Edits to a minibinder against oxidized purine nucleoside triphosphate hydrolase

The binder covered the C-terminal β-strand of oxidized purine nucleoside triphosphate hydrolase and the surface beside it. This strand offered backbone groups for hydrogen bonding, along with a mixture of acidic and hydrophobic side chains. All structures and effects on binding described here were computed with a predictive model, and none was measured.

Target sequence: MCIENHTTLILLVRACPCGGKQGGDPITHVLLGYKKRGFGVGKYTGIGGKIEPGETVRAAAVREMREETGVVMSVQDLVDAGHLTFYFPTRPKWSLTTRIFIGRRWQGEPTETGEIRPVWFEIDHLPFDAMWDDATYWYPYVLAHKRVRAIFTFSTDCKTVATSEIEMW

Starting binder, 69 residues: PELLEAMPVYSATGFKYHIKVFRDKGGFIIRVQRDGSDRYFLFGVPNRRMARRTLARVIRTVRARQDTN

Folding the sequences together gives this model.
């Protein structure tokens, strides 16, 4: 009933590197991390992790970004993009919430760590077959500047979304 | 996604909502949006029985809304 896992996720985005205005150009690429070990190994996701006791959501998000990729961000540069809730009825301890942020400005370059391998993807060619099933429901909208609030309930196989309730604006 | 049904439903205070039902690979989607709003809701379900239940609930919810401008 009560979800105990509360997480963050940052999507770093950029415009075409060959000539656009910084901050004003259309999003063309997003950074995803290939999960090398642990929960979700073998899948691409945005960069994030669990919020620690006493930590603000934005502080957790930038901490996880630095730990997993070496990239440094200010909490002020995070743009709130959504709040997702995931239920796994047959594995309730997997259930979690995720706060989603878009990031356009950072210091440093994403670097592979023991946890993840960062990879840039064109937003029109996301690797959905290697992502959690919910991703097809919300990534395209968030990358098109929509905000999302959603509840996903996974099927008994813990791989496919059985039902979803999504608000977008 | 394939549009299957579209209907207007009015709230208790007279605001128009557009409700649409789509068949999408892997199931059904019900989309709800108040006329003139850029905010909308999607309800994804795995089969037609759940889609009909969800649609009925959405219609009741919209009809009961006490919206103001």
């Amino acid at each position: 009933m009560c979800i105990e896992n509360h997480t963050t996720l940052i999507l770093l985005v950029r415009a075409c590197p060959c000539g656009g205005k910084q901050g004003g150009d259309p999003i063309t690429h997003v950074l995803l991390g290939y999960k090398k070990r642990g929960f979700g190994v073998g899948k691409y996701t945005g960069i994030g992790g669990k919020i620690e006791p006493g930590e603000t959501v934005r502080a957790a998000a930038v901490r996880e970004m630095r730990e997993e990729t070496g990239v440094v961000m200010s909490v002020q540069d995070l743009v709130d993009a959504g709040h997702l809730t995931f239920y796994f009825p047959t594995r309730p301890k997997w259930s979690l919430t995720t706060r989603i942020f878009i990031g356009r400005r950072w210091q440093g370059e994403p670097t592979e760590t023991g946890e993840i391998r960062p990879v840039w993807f064109e937003i029109d060619h996301l690797p959905f077959d290697a992502m959690w099933d919910d991703a097809t429901y919300w990534y395209p909208y968030v990358l098109a500047h929509k905000r999302v609030r959603a509840i996903f309930t996974f099927s008994t196989d813990c791989k496919t979304v059985a039902t979803s309730e999504i608000e977008m604006w | 996604p394939e549009l299957l049904e579209a209907m207007p439903v009015y709230s208790a205070t007279g605001f128009k909502y557009h409700i649409k039902v789509f068949r999408d690979k892997g199931g059904f989607i019900i989309r709800v949006q108040r006329d003139g709003s850029d905010r909308y809701f999607l309800f994804g379900v795995p089969n037609r029985r759940m889609a009909r239940r969800t649609l009925a609930r959405v219609i009741r919810t919209v009809r009961a809304r006490q919206d103001t401008n």

In the starting model, the binder's fourth strand ran alongside the target strand, with binder Tyr40, Leu42 and Gly44 forming backbone hydrogen bonds to target Met168, Ile166 and Ser164, respectively. Between them, binder Phe41 and Phe43 rested against target Glu167 and Glu165. Binder Arg39, in the preceding loop, met target Glu167 and Trp169. Each mutant was made from the baseline, the best design up to that point, and was compared with it.

Mutant 1. R39M ranked worse than the starting design. Binder Arg39 had formed a salt bridge with target Glu167 and lain against Trp169, although it also sat near the like charge of target Arg149. Methionine kept a long side chain but removed the charge. The mutant could not be placed reliably on the target, so loss of the salt bridge was only a plausible explanation.

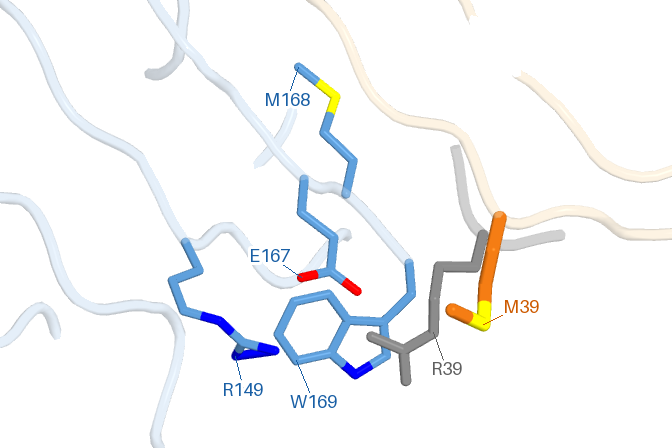
R39M overlaid on the earlier design's pose, with the old side chain in gray, the new one in orange, and target Arg149, Glu167, Met168 and Trp169 in blue. Throughout, dashed lines are the polar contacts of just the one model drawn; the discussion ignores those that don't recur across predictions.

Mutant 2. L42P also ranked lower. Binder Leu42, in the middle of the pairing strand, had shared a backbone hydrogen bond with target Ile166. Proline lacks an amide hydrogen and fits poorly within a β-strand, so it probably disturbed the pairing, though the prediction gave no dependable arrangement in which to check this.

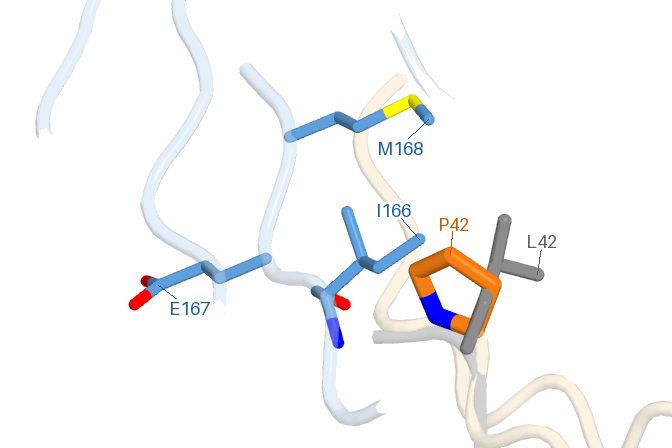
L42P overlaid on the earlier design's pose, with target Ile166, Glu167 and Met168.

Mutant 3. G44T ranked better and became the baseline. Like the glycine it replaced, binder Thr44 hydrogen-bonded to target Ser164, but it also reached the ring of Tyr137 in a target helix. Further along the strand, binder Leu42 gained contact with target Met168. The added packing and the preference of β-branched threonine for strands may both have contributed.

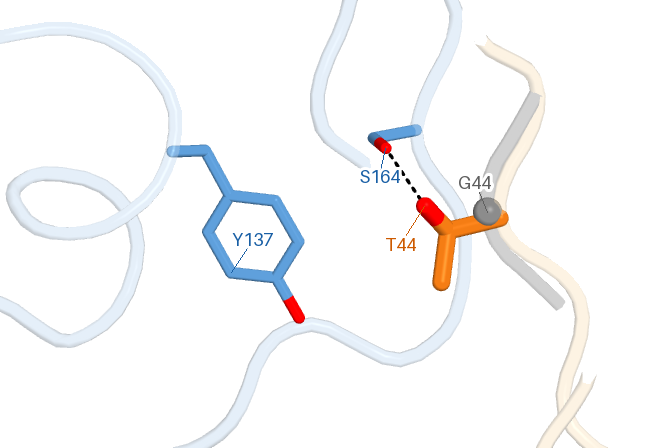
G44T with target Tyr137 and Ser164.

Mutant 4. R39V ranked lower than the new baseline. Valine is short and uncharged, and could not be expected to reproduce the salt bridge from binder Arg39 to target Glu167. The modelled complex was too uncertain for any new contacts to be assigned.

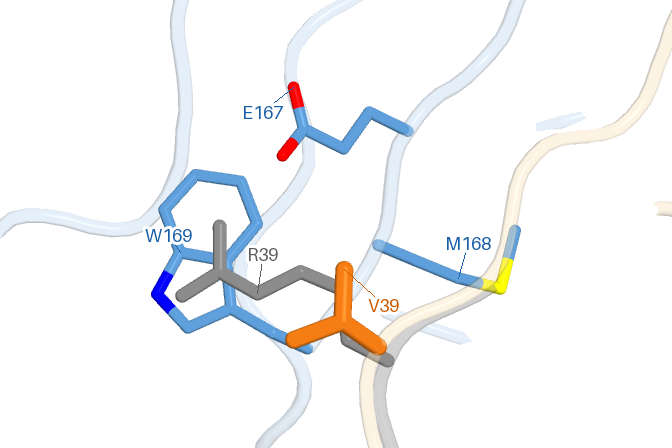
R39V with target Glu167, Met168 and Trp169.

Mutant 5. Together, R39V and L42I ranked worse. Binder Val39 still touched target Trp169 but lost both the packing and the salt bridge with Glu167. Binder Ile42 behaved as leucine had, bonding to the backbone of target Ile166 and resting against Met168. The contacts and the previous mutant pointed to position 39 as the likelier cause, although L42I was not tested alone.

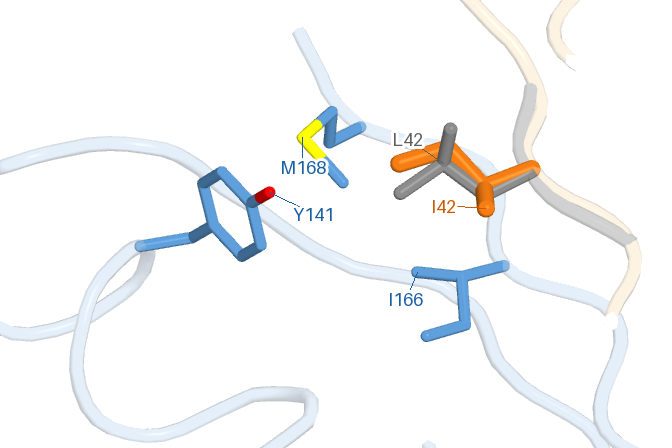
L42I with target Tyr141, Ile166 and Met168.

Mutant 6. With R39L, the design ranked lower. Binder Leu39 stayed against target Glu167, but it could not form the salt bridge and no longer lay against Trp169. A hydrocarbon side chain beside the glutamate appeared to be a poor substitute for an opposite charge.

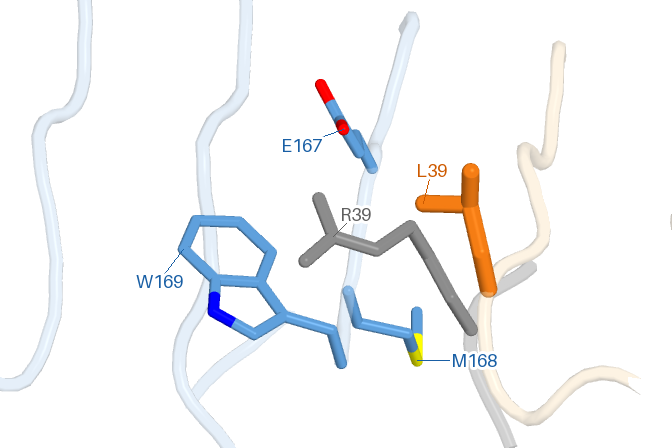
R39L with target Glu167, Met168 and Trp169.

Mutant 7. The combination of Y40I and F43Y ranked far better, and both edits joined Thr44 in the baseline. Binder Ile40 kept the backbone hydrogen bond to target Met168 but gave up the tyrosine's packing against that residue. Binder Tyr43 lay against target Glu165, as phenylalanine had. These contacts did not explain so large a gain. Isoleucine may have favored the strand conformation, and the tyrosine hydroxyl may have suited the polar surroundings, but neither edit could be credited separately.

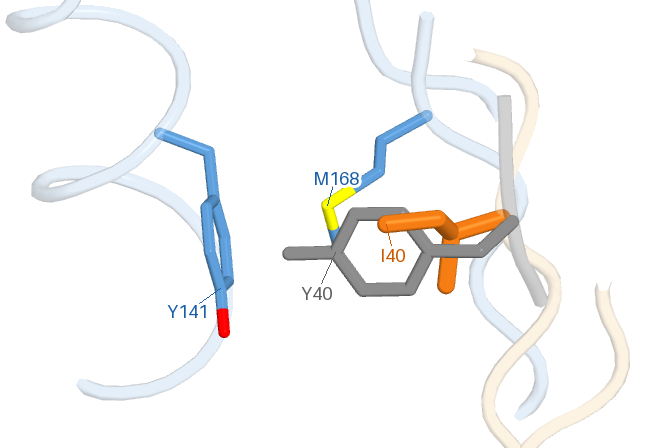
Y40I with target Tyr141 and Met168.

Mutant 8. V58A left the rank about the same and was not kept. Position 58 lay in the binder's first helix, where neither valine nor alanine made persistent contact with the target. The smaller side chain, which suits helices well, was apparently tolerated there.

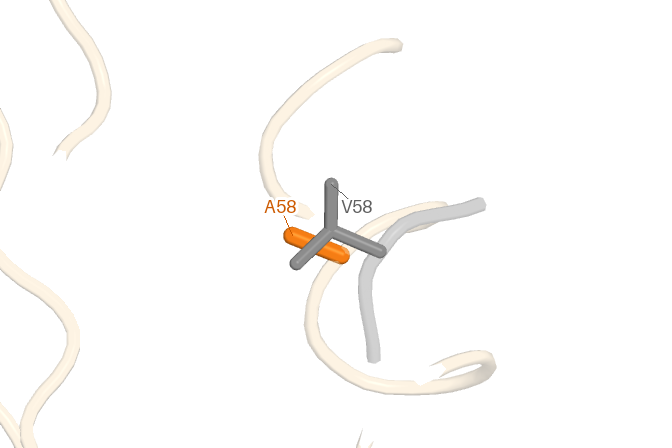
V58A, with no target residue near enough to be drawn.

Mutant 9. R57N ranked about level with the baseline, which stayed in place. From the same helix, binder Arg57 had formed a salt bridge with target Glu165, whereas the shorter, neutral asparagine made no lasting contact. This charge pair therefore seemed to matter less than the one made by binder Arg39.

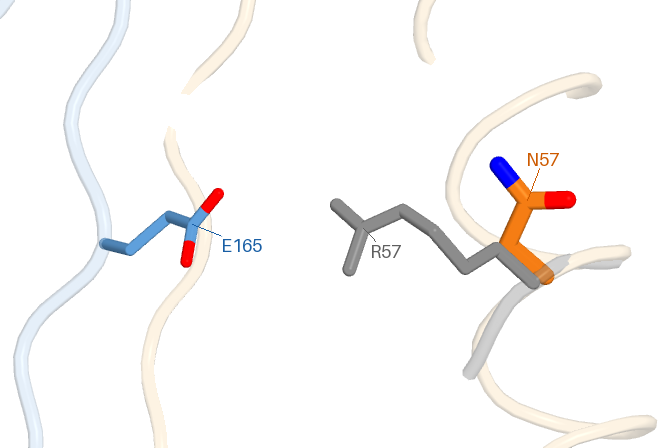
R57N with target Glu165.

Mutant 10. The mutant carrying D38Y and R57P ranked worse. Binder loop position 38 only grazed target Met168 and Trp169, whether it held aspartate or tyrosine. Binder Pro57 lost the salt bridge to target Glu165, but asparagine had lost it too without evident cost. Distortion of the helix by proline was thus a more plausible cause, although an effect of D38Y could not be excluded.

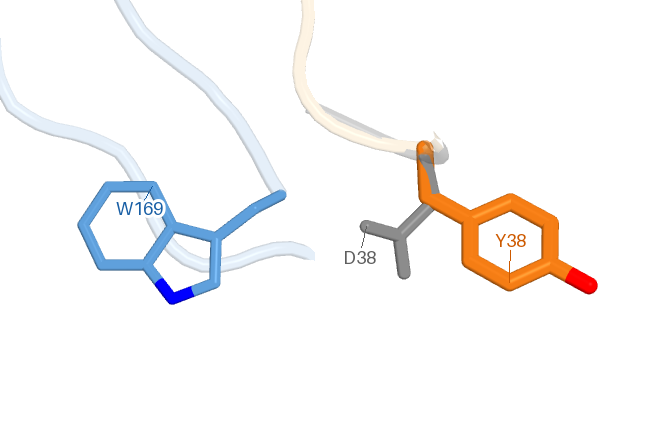
D38Y with target Trp169.

Mutant 11. R39I ranked lower. Binder Ile39 remained in contact with target Glu167 but lost the salt bridge and the contact with Trp169. The edit also removed a positive charge from the vicinity of target Arg149, yet any relief of repulsion seemed too small to offset those losses.

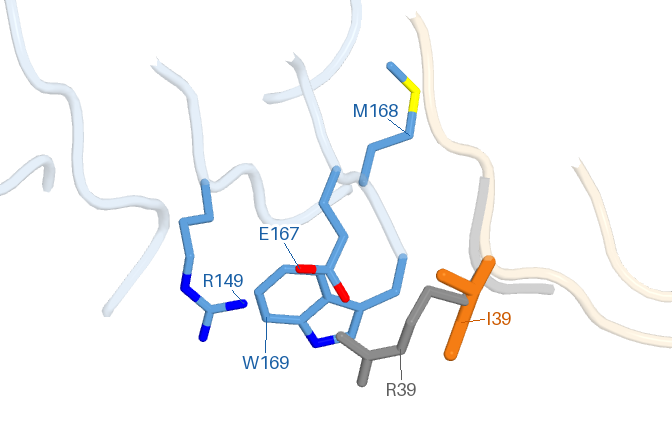
R39I with target Arg149, Glu167, Met168 and Trp169.

Mutant 12. After L42V the rank was essentially unchanged, and leucine was retained. Binder Val42 preserved the backbone hydrogen bond with target Ile166 but no longer reached Met168. This suggested that the position contributed more through its backbone than through that side-chain contact.

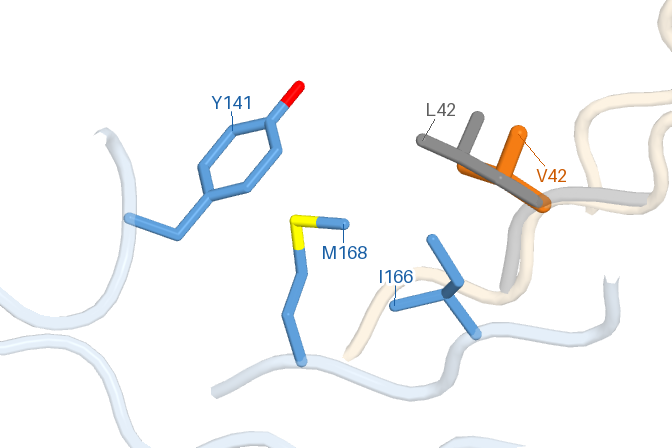
L42V with target Tyr141, Ile166 and Met168.

Mutant 13. R39L combined with M50I ranked far worse. Binder Leu39 again touched target Glu167 without the salt bridge or the Trp169 contact. In the binder helix, Met50 had brushed target Thr163, while Ile50 made no consistent contact. Packing gained between binder Ile40 and target Met168, and between binder Leu42 and target Tyr141, did not compensate. The drop was larger than for R39L alone, but the baseline had since changed, so the difference could not be assigned firmly to M50I.

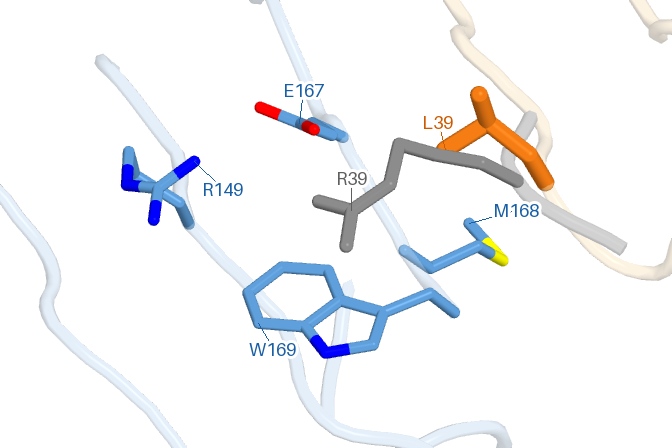
R39L with target Arg149, Glu167, Met168 and Trp169.

Mutant 14. The adjacent loop edits D38G and R39A ranked far lower. Binder Ala39 lost the interaction with target Glu167 and had only glancing contact with Met168 and Trp169. Binder Gly38 skimmed those same two residues, as aspartate had. Removing most of the arginine side chain probably did harm, and glycine may also have loosened the loop, but the two effects were not separated.

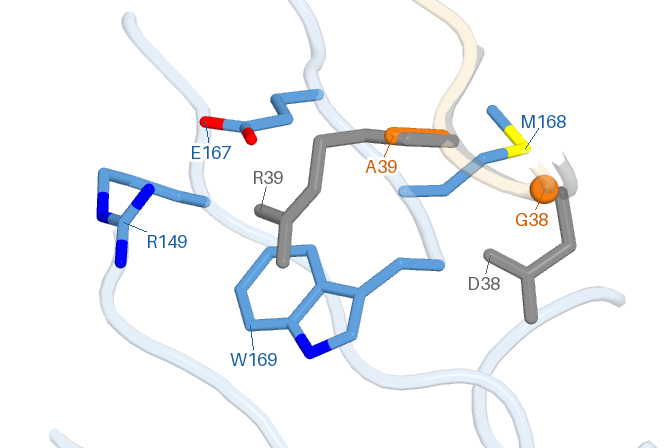
R39A and D38G with target Arg149, Glu167, Met168 and Trp169.

Mutant 15. I40V made no appreciable difference to the rank, so isoleucine stayed. Binder Val40 formed the same backbone hydrogen bond with target Met168. Both residues are β-branched and favor strands, and the extra carbon of isoleucine appeared to add little.

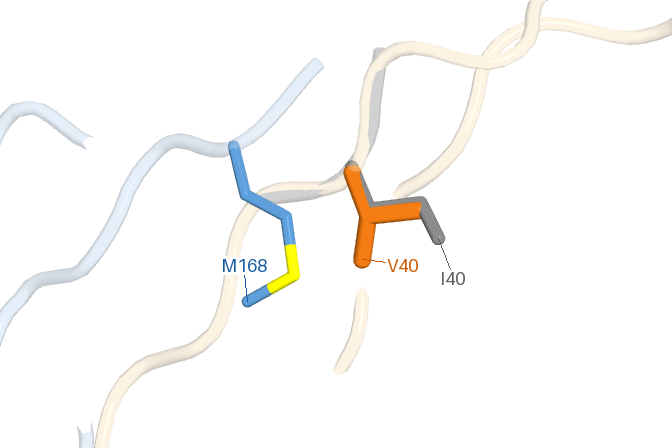
I40V with target Met168.

Mutant 16. L42R ranked on a par with the baseline and was not carried forward. Binder Arg42 kept the backbone bond to target Ile166 and traded packing against Met168 for a hydrogen bond to target Tyr141. Since leucine, valine and arginine fared alike and proline fared worse, an intact strand backbone seemed to be the main requirement here.

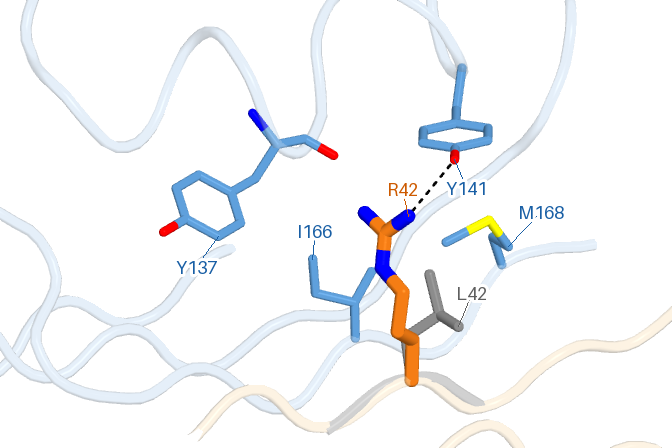
L42R with target Tyr137, Tyr141, Ile166 and Met168.

Mutant 17. F41K ranked about the same, and phenylalanine was kept. Binder Phe41 had rested against target Glu167. Lys41 lay along both Glu165 and Glu167 of the target and formed a salt bridge with Glu165. A positive charge suited this acidic face, but its benefit may have been offset by the loss of the ring or the cost of stripping water from the charged groups.

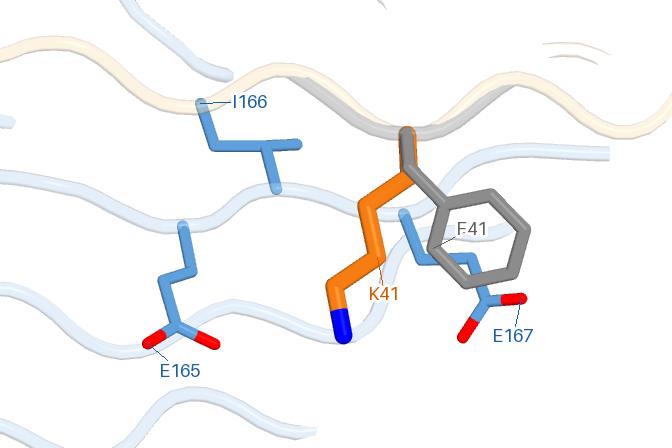
F41K with target Glu165, Ile166 and Glu167.

Mutant 18. G27M ranked higher and was adopted. Gly27, in the binder's third strand, had made no sustained contact with the target, whereas Met27 reached lightly to target Tyr137, Val161 and Ala162. Binder Thr44 lost a hydrogen bond to target Ser164 but kept its backbone pairing with that residue. The flexible, nonpolar methionine may have covered this largely hydrophobic patch, or replacing glycine may have steadied the binder's sheet. The new contacts were too faint to settle the cause.

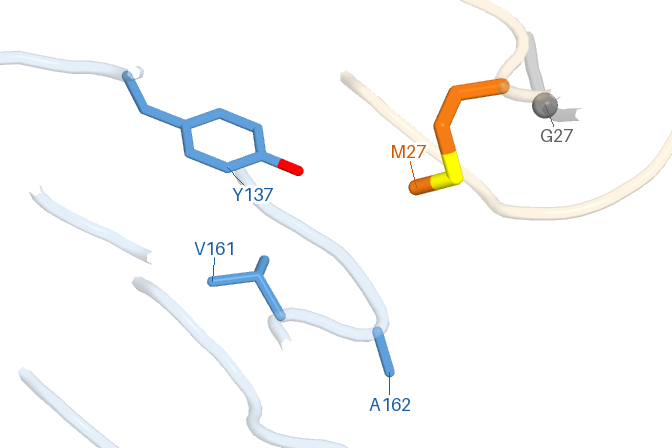
G27M with target Tyr137, Val161 and Ala162.

The best design overall was mutant 18, which carried G27M, Y40I, F43Y and G44T. It ranked far better than the starting design, and its interface was predicted with confidence.

Final binder: PELLEAMPVYSATGFKYHIKVFRDKGMFIIRVQRDGSDRIFLYTVPNRRMARRTLARVIRTVRARQDTN

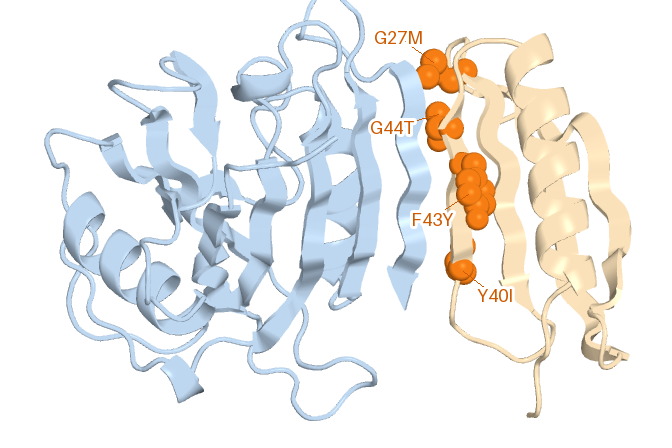
The whole final complex, with the target in pale blue, the binder in pale orange and the side chains that differ from the start as orange spheres.

For this target, the predictions favored a binder strand paired with the target's C-terminal strand, through backbone hydrogen bonds from binder positions 40, 42 and 44 to target Met168, Ile166 and Ser164. Threonine was preferred to glycine at position 44, where it reached target Tyr137. Isoleucine at 40 and tyrosine at 43, the latter against target Glu165, were favored as a pair, and valine served about as well at 40. Binder Leu42 lay against target Tyr141 and Met168 in the final model, but valine and arginine had been tolerated in its place, as had lysine in place of binder Phe41. On the binder's third strand, methionine was preferred to glycine at position 27.

The most consistent predicted preference was for arginine at binder position 39, long and positively charged, pairing with target Glu167 while lying against Trp169. Every mutant that replaced it ranked lower, though only uncharged replacements were tried. By contrast, the salt bridge from binder Arg57 to target Glu165 appeared dispensable. The predictions argued against nonpolar side chains at position 39, against proline in the pairing strand and, less certainly, against proline in the binder's helix.